# Side-chain substitutions in a nanobody designed against a PilZ domain protein

The target is a PilZ domain-containing protein from Acidobacteriota, possibly a single domain of it: MPVKASWIDEESGKKVNVLGTTENIGESSALVNLEVLPPVGSEVKLRILEEEKTIIEVSTKVIRVERDPSKPLAALSVLVNLKKWKDVAMEAAQKWVTRHWQLNYEEEWVN

The starting nanobody has the sequence: EVQLVESGGGLVQAGGSLRLSCVASGITIEFAVLAWYRQPPGNERDWVATILITTTLYADSVKGRFTVSRDNAKNTLYLQMNSLEPEDTATYYCWDDDREIWGQGTLVTVSS

Predicted structure:
Amino acid sequence: MPVKASWIDEESGKKVNVLGTTENIGESSALVNLEVLPPVGSEVKLRILEEEKTIIEVSTKVIRVERDPSKPLAALSVLVNLKKWKDVAMEAAQKWVTRHWQLNYEEEWVN
Amino acid sequence: EVQLVESGGGLVQAGGSLRLSCVASGITIEFAVLAWYRQPPGNERDWVATILITTTLYADSVKGRFTVSRDNAKNTLYLQMNSLEPEDTATYYCWDDDREIWGQGTLVTVSS
């Protein structure tokens, strides 16, 4: 799922906005591919996007980062708005499974 | 219609304290990136502090004296100003960084 991550640059006090995608979603966590990685331990506002609209926003903490240039990843722990996060995460996971089932079925049928 | 309205400014003696409020309407501020700026007379607008949900950063000139907080139930951002100095005299503005909206400002005058 497309995401937008926002945090504050500690030197300037200005907001940083970075686009990315979800790699994995848990009940209280997300693993995200971000164009620029936030500092470990920092607060990140994570917005899940659907058709360029924010469907949920949560406060998270950066637990770790993986600095592979081909696939930079940030592991986020959800801190604020966790109840709504669980609802959206569960619905998105079910929607993703249903779409992949339908797409795979259609491809087999055509071929 | 989105509005930010600052209040709580006034005249205070050096060493005193003042609490500013920024009441938002037309939006929910719970997840907004909000900031305080100030414009001293005849000068440019300077950054004071920024809050991202729970994390707060302050300009060096106000660290330890000013505290930002947010009350989501009242949809209000606060700036607690302690140990005020004449150099803190300015019009103080609330800023919503996500929506790029300024409040109208509230004047703080610190007399020596």
């Amino acid at each position: 799922m497309p995401v937008k991550a926002s945090w504050i640059d500690e030197e300037s006090g200005k907001k940083v906005n970075v686009l990315g995608t979800t790699e994995n979603i848990g009940e209280s966590s997300a693993l995200v591919n971000l164009e620029v990685l936030p500092p470990v331990g920092s607060e990140v506002k994570l917005r899940i996007l659907e058709e360029e609209k924010t469907i949920i926003e949560v406060s998270t903490k950066v637990i770790r980062v993986e600095r592979d240039p081909s696939k930079p990843l940030a592991a986020l722990s959800v801190l604020v708005n966790l109840k709504k996060w669980k609802d959206v995460a569960m619905e998105a996971a079910q929607k993703w499974v249903t779409r992949h089932w339908q797409l795979n079925y259609e491809e087999e049928w055509v071929n | 219609e989105v509005q930010l309205v600052e209040s709580g400014g006034g005249l205070v003696q050096a060493g005193g304290s003042l609490r500013l409020s920024c009441v938002a309407s037309g939006i929910t501020i719970e997840f907004a990136v909000l900031a305080w700026y100030r414009q001293p007379p005849g000068n440019e607008r300077d950054w004071v502090a920024t809050i991202l949900i729970t994390t707060t950063l302050y300009a060096d000139s106000v660290k330890g004296r000013f505290t930002v907080s947010r009350d989501n139930a009242k949809n209000t951002l606060y700036l607690q100003m302690n140990s005020l100095e004449p150099e803190d005299t300015a019009t103080y503005y609330c800023w919503d960084d996500d929506r790029e909206i300024w409040g109208q400002g509230t004047l703080v005058t610190v007399s020596s």

The site lies mostly on strands of the target and combines charged residues (K15, E43, K45, E57) with nonpolar ones (I8, V80). The binder meets it through F31 and V33 of CDR1, much of CDR2, D97 and D98 of CDR3, and framework W47. Numbering runs sequentially along each chain and follows no antibody scheme.

All structures and effects described here are computed, with outcomes judged at the modelled interface, and none is measured. Each trial makes substitutions in the binder and is compared with the baseline, the best design up to that point.

Trial 1. With I53→L and T54→A in CDR2, the design is expected to be a much weaker binder. In the baseline, I53 rests against the target's K45 and S59, while T54 hydrogen-bonds to its E43 through both backbone and side chain. Alanine lacks the hydroxyl and leucine branches differently, but the variant has no reliable pose to show which matters.

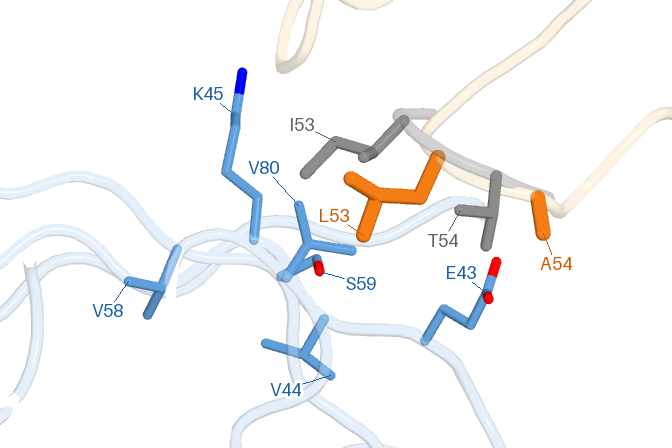
I53→L and T54→A near the target's E43, K45 and S59, with old side chains in gray, new ones in orange and target residues in blue. Dashes in these pictures mark polar contacts in a single prediction; the description keeps to bonds found in a majority of the models.

Trial 2. The predicted effect of L57→R in CDR2 and D98→Q in CDR3 is strongly negative. L57 touches the target's I8, and D98 forms salt bridges with its K15 and K45. No dependable complex emerges, plausibly because the pair removes a negative charge and adds a positive one on a binder facing two lysines.

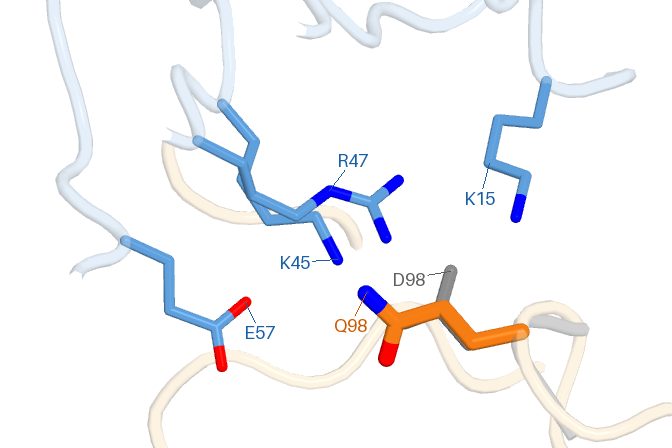
D98→Q, with the variant laid onto the earlier pose, beside the target's K15, K45, R47 and E57.

Trial 3. Combining F31→M in CDR1 with L57→N has a positive predicted effect. M31 keeps the backbone hydrogen bond to the target's K45 and the contacts with its E57 and V80, and now touches V58 in place of N81. A flexible chain may follow this surface better than a rigid ring. On the binder's CDR2, N57 still meets the target's I8, and I53 gains contact with its V80. Both substitutions enter the baseline, their separate contributions unknown.

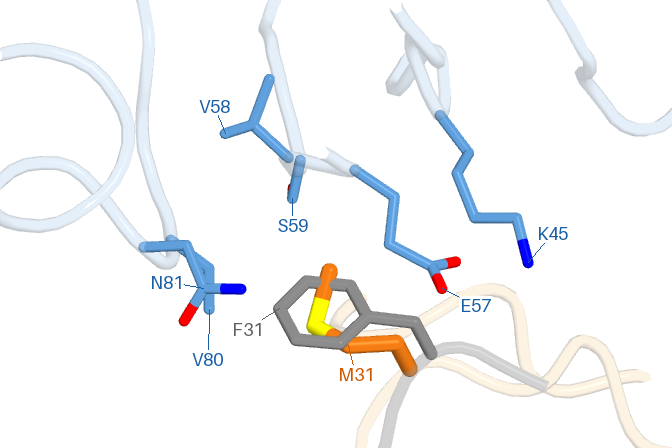
F31→M among the target's K45, E57, V58, V80 and N81.

Trial 4. A design carrying I53→V and D98→G is expected to be a far weaker binder. Valine shortens a side chain that reaches the target's K45, S59 and V80, and glycine removes the carboxylate that pairs with its lysines. The model cannot place this variant with confidence, so either loss may be responsible.

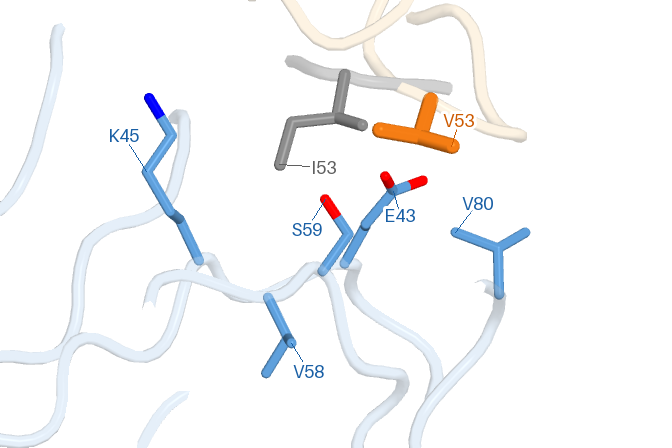
I53→V near the target's K45, S59 and V80.

Trial 5. T54→R together with T56→P is expected to give a stronger binder. R54 gives up the side-chain hydrogen bond to the target's E43, but keeps the backbone bond and extends to V80. No salt bridge appears, which suggests that arginine contributes through its long aliphatic stem. Position 56 has no persistent target contact before or after, though proline may stiffen CDR2. Both are carried forward.

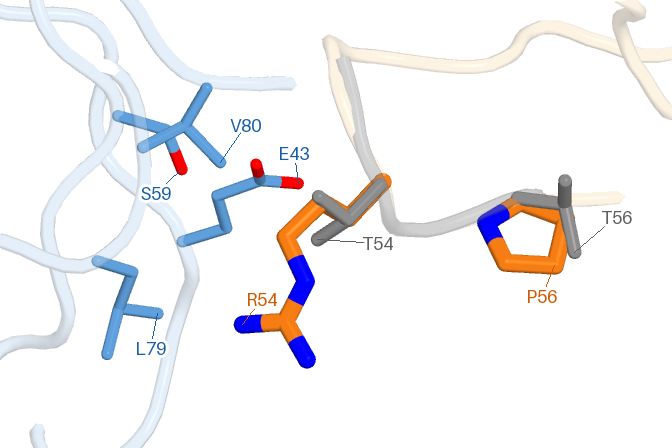
T54→R and T56→P, shown with the target's E43, L79 and V80.

Trial 6. For V33→T in CDR1 and R54→L, the predicted effect is positive. Threonine, similar in shape to valine, stays against the target's K15 and adds a hydrogen bond to K45. L54 retains the contacts with the target's E43 and V80 and adds L79, a natural partner for a nonpolar side chain. The binder's L52 gains the target's V44 and K45, although D98 now lies near the like-charged E57 of the target. This pair joins the baseline.

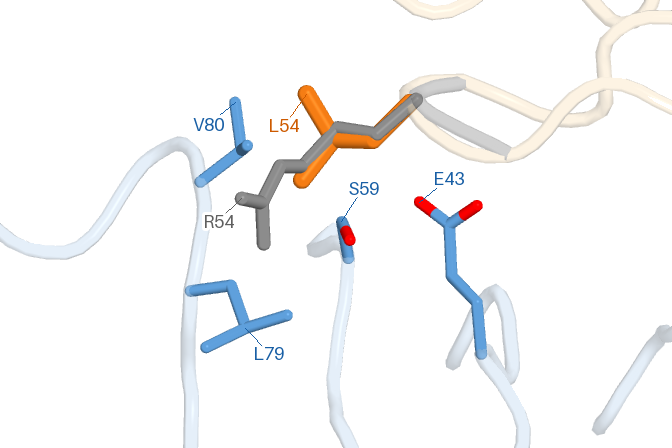
R54→L beside the target's E43, L79 and V80.

Trial 7. Substituting T33→V and I53→L yields what is expected to be a much weaker binder. V33 still touches the target's K15 but cannot hydrogen-bond to K45. L53 also leaves K45, while gaining V80 and a backbone bond to E43. The binder's L52 loses the target's W7 and K45, and M31 loses V80. Several contacts with K45 thus disappear together, a likely source of the penalty.

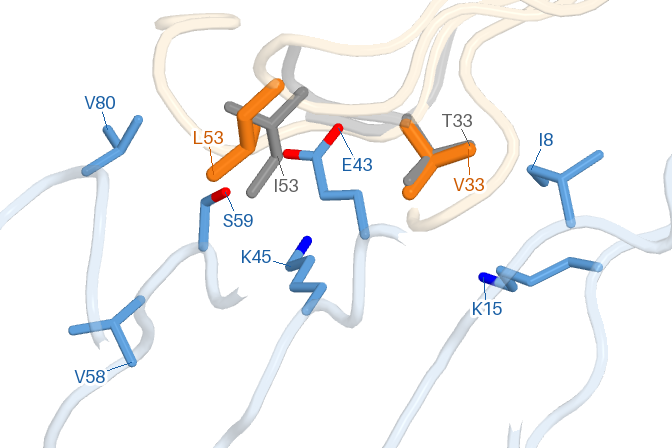
I53→L and T33→V around the target's K15, E43, K45, S59 and V80.

Trial 8. L52→Y and T55→V, both in CDR2, have a strongly negative predicted effect. L52 lies against the target's W7, I8, E43, V44 and K45, a setting that may not accommodate a tyrosine ring. Valine lacks the hydroxyl with which T55 hydrogen-bonds to E43. Both explanations are tentative, since the variant finds no trustworthy pose.

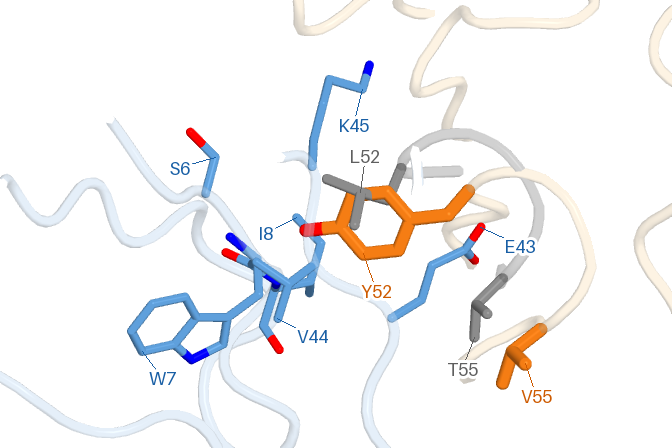
L52→Y and T55→V near the target's W7, I8, E43, V44 and K45.

Trial 9. When T33→V is paired with L52→G, a far weaker binder is expected. The substitutions remove the hydroxyl that bonds to the target's K45 and the whole side chain that spans its I8 and E43. The placement of the binder becomes uncertain. Earlier baselines dock with V33, so losing the leucine is the likelier cause.

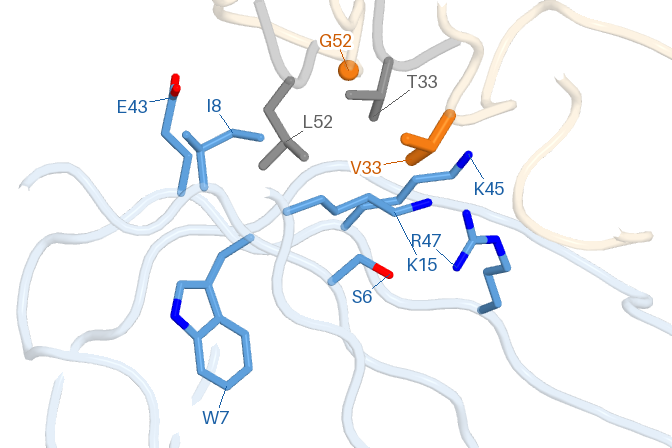
L52→G and T33→V, shown with the target's W7, I8, K15, E43 and K45.

Trial 10. The predicted effect of M31→R and L54→R is sharply negative. R31 gains a salt bridge with the target's E57 and loses V58, while R54 touches the same residues as leucine. These contacts do not explain so large a decline. One possibility is the cost of partly burying two charged groups near the target's V80.

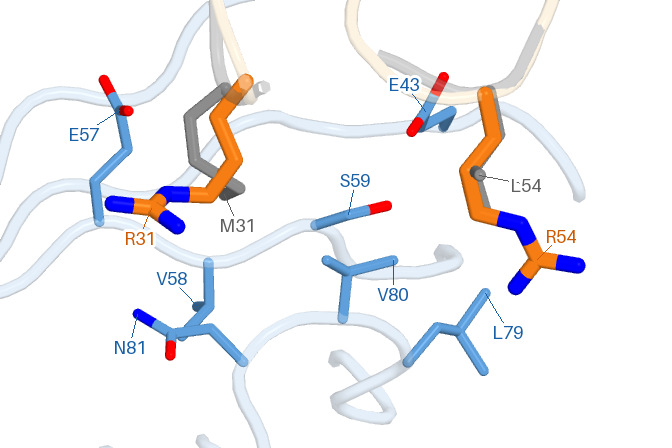
M31→R and L54→R near the target's E43, E57, L79 and V80.

Trial 11. With L54→V and D98→Y, the design is expected to be a weaker binder. The shorter V54 keeps its hold on the target's E43 but no longer reaches L79 or V80. Y98 forfeits both salt bridges and only grazes the target's R47, and the binder's T33 loses contact with K15. Nonpolar and ionic losses may both contribute.

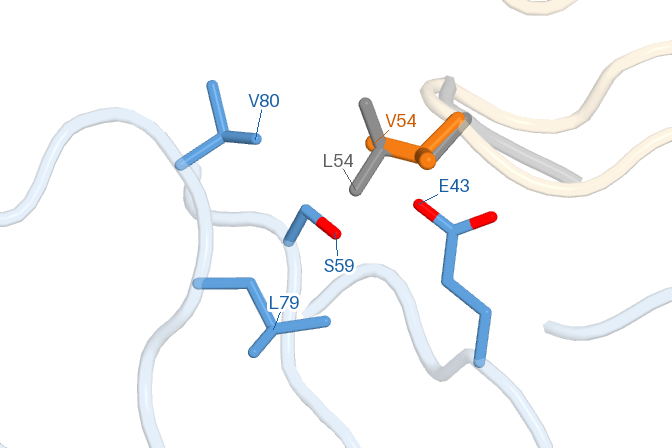
V54 replacing L54 beside the target's E43, L79 and V80.

Trial 12. T33→L and D98→S together have a large negative predicted effect. L33 touches the target's I8 and K15 but makes no hydrogen bond to K45, and S98 replaces the salt bridges with a faint contact to K45. The binder's L52 also loses the target's W7 and I8. Ending the like-charge approach to the target's E57 apparently does not compensate.

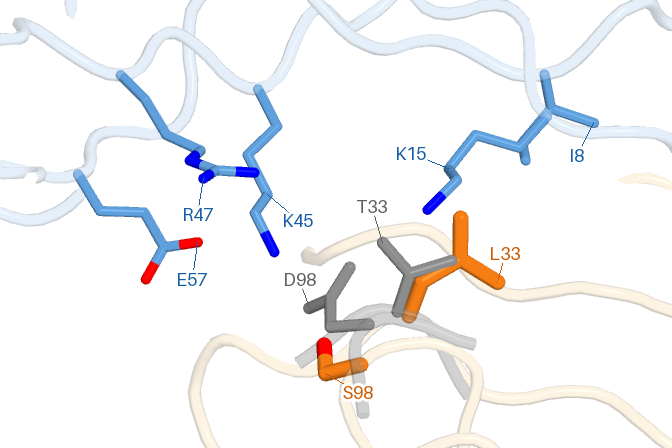
D98→S and T33→L near the target's I8, K15, K45 and E57.

Trial 13. A weaker binder is expected from L52→I combined with D97→F in CDR3. I52 keeps most of leucine's contacts but misses the target's V44. F97 lies against the target's K14 and K15, without the salt bridge that D97 makes to K15 in the baseline. Added bulk seems not to offset these losses.

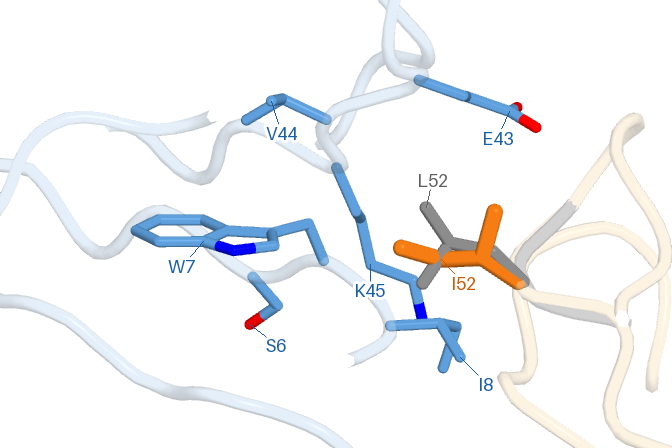
L52→I among the target's W7, I8, E43, V44 and K45.

Trial 14. For T50→S in CDR2 and D98→E, the predicted effect is negative. E98 preserves both lysine salt bridges and adds one to the target's R47, while remaining near its E57. S50, lacking threonine's methyl group, only brushes the target's I8 and G13. The lost packing may outweigh the extra ion pair, although glutamate could carry a cost of its own.

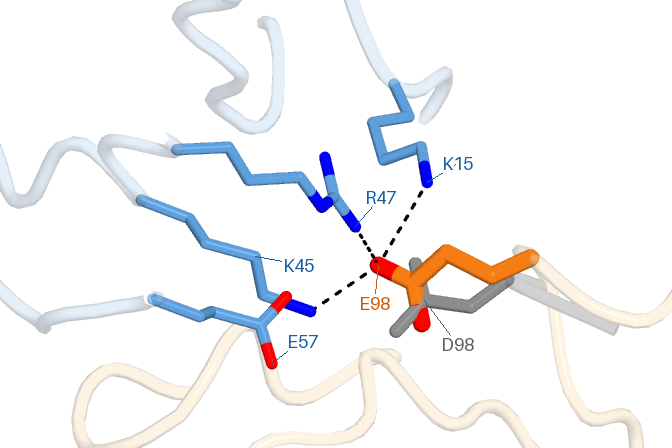
D98→E beside the target's K15, K45, R47 and E57.

Trial 15. M31→Q with I53→Y is expected to make a weaker binder. Q31 retains only the backbone bond to the target's K45, losing methionine's contacts with E57, V58, V80 and N81, perhaps because an amide is more readily solvated. Y53 touches the target's S59 and V80 but leaves K45.

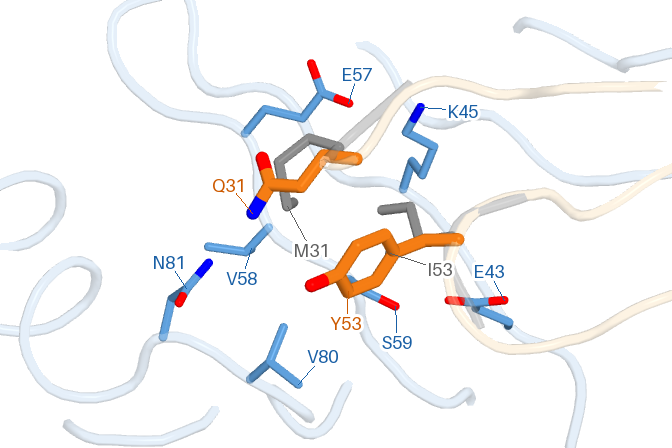
M31→Q and I53→Y near the target's K45, E57, S59 and V80.

Trial 16. I53→L and T55→G produce a strongly negative predicted effect. G55 loses all of threonine's contacts with the target's E43. L53 trades the target's K45 and S59 for L79, V80 and a backbone bond to E43. The binder appears to shift: W47 and L54 reach the target's E11 and K61, respectively, while M31 loses its E57 and V58, and T33 moves from its K15 to I8.

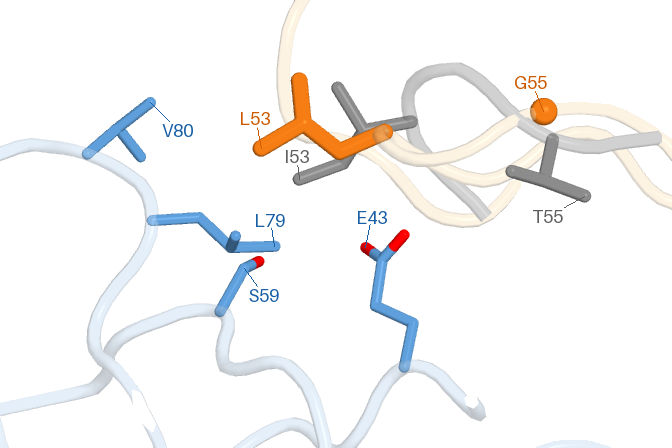
I53→L and T55→G, with the old binder laid onto the new pose, near the target's E43, S59, L79 and V80.

The best design is that of trial 6, which differs from the start by F31→M, V33→T, T54→L, T56→P and L57→N. It has a confidently modelled interface and is expected to be a much stronger binder than the starting nanobody.

Its sequence is: EVQLVESGGGLVQAGGSLRLSCVASGITIEMATLAWYRQPPGNERDWVATILILTPNYADSVKGRFTVSRDNAKNTLYLQMNSLEPEDTATYYCWDDDREIWGQGTLVTVSS

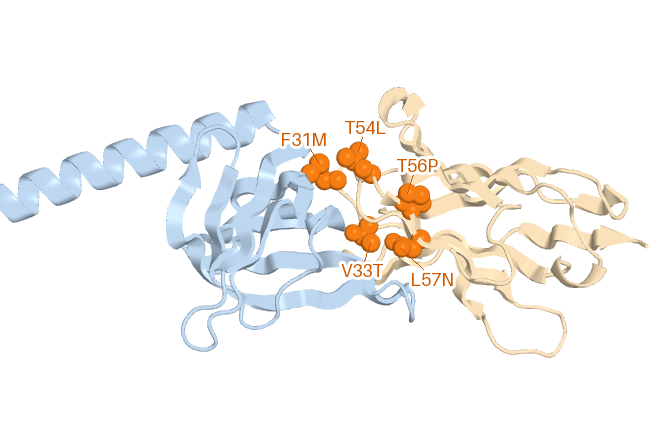
The final complex, with the target in pale blue, the binder in pale orange and side chains that differ from the start as orange spheres.

Because substitutions come in pairs, preferences at single positions remain inferences. The predictions favor a binder whose aliphatic side chains fit closely against the target's strands: methionine at 31 against the target's V58 and V80, leucine at 52 between its I8 and E43, isoleucine at 53 against its K45 and S59, and leucine at 54 reaching its L79 and V80. They also favor threonine at 33 for the target's K45, at 50 for its I8 and at 55 for its E43, with aspartates at 97 and 98 facing its lysines. The binder's P56 and N57 are compatible with this arrangement. The changes to avoid, on these predictions, are removing those hydroxyls or negative charges, altering the shape at 52 or 53, shortening the side chain at 54, and placing arginines at both 31 and 54. An additional salt bridge does not by itself ensure stronger predicted binding.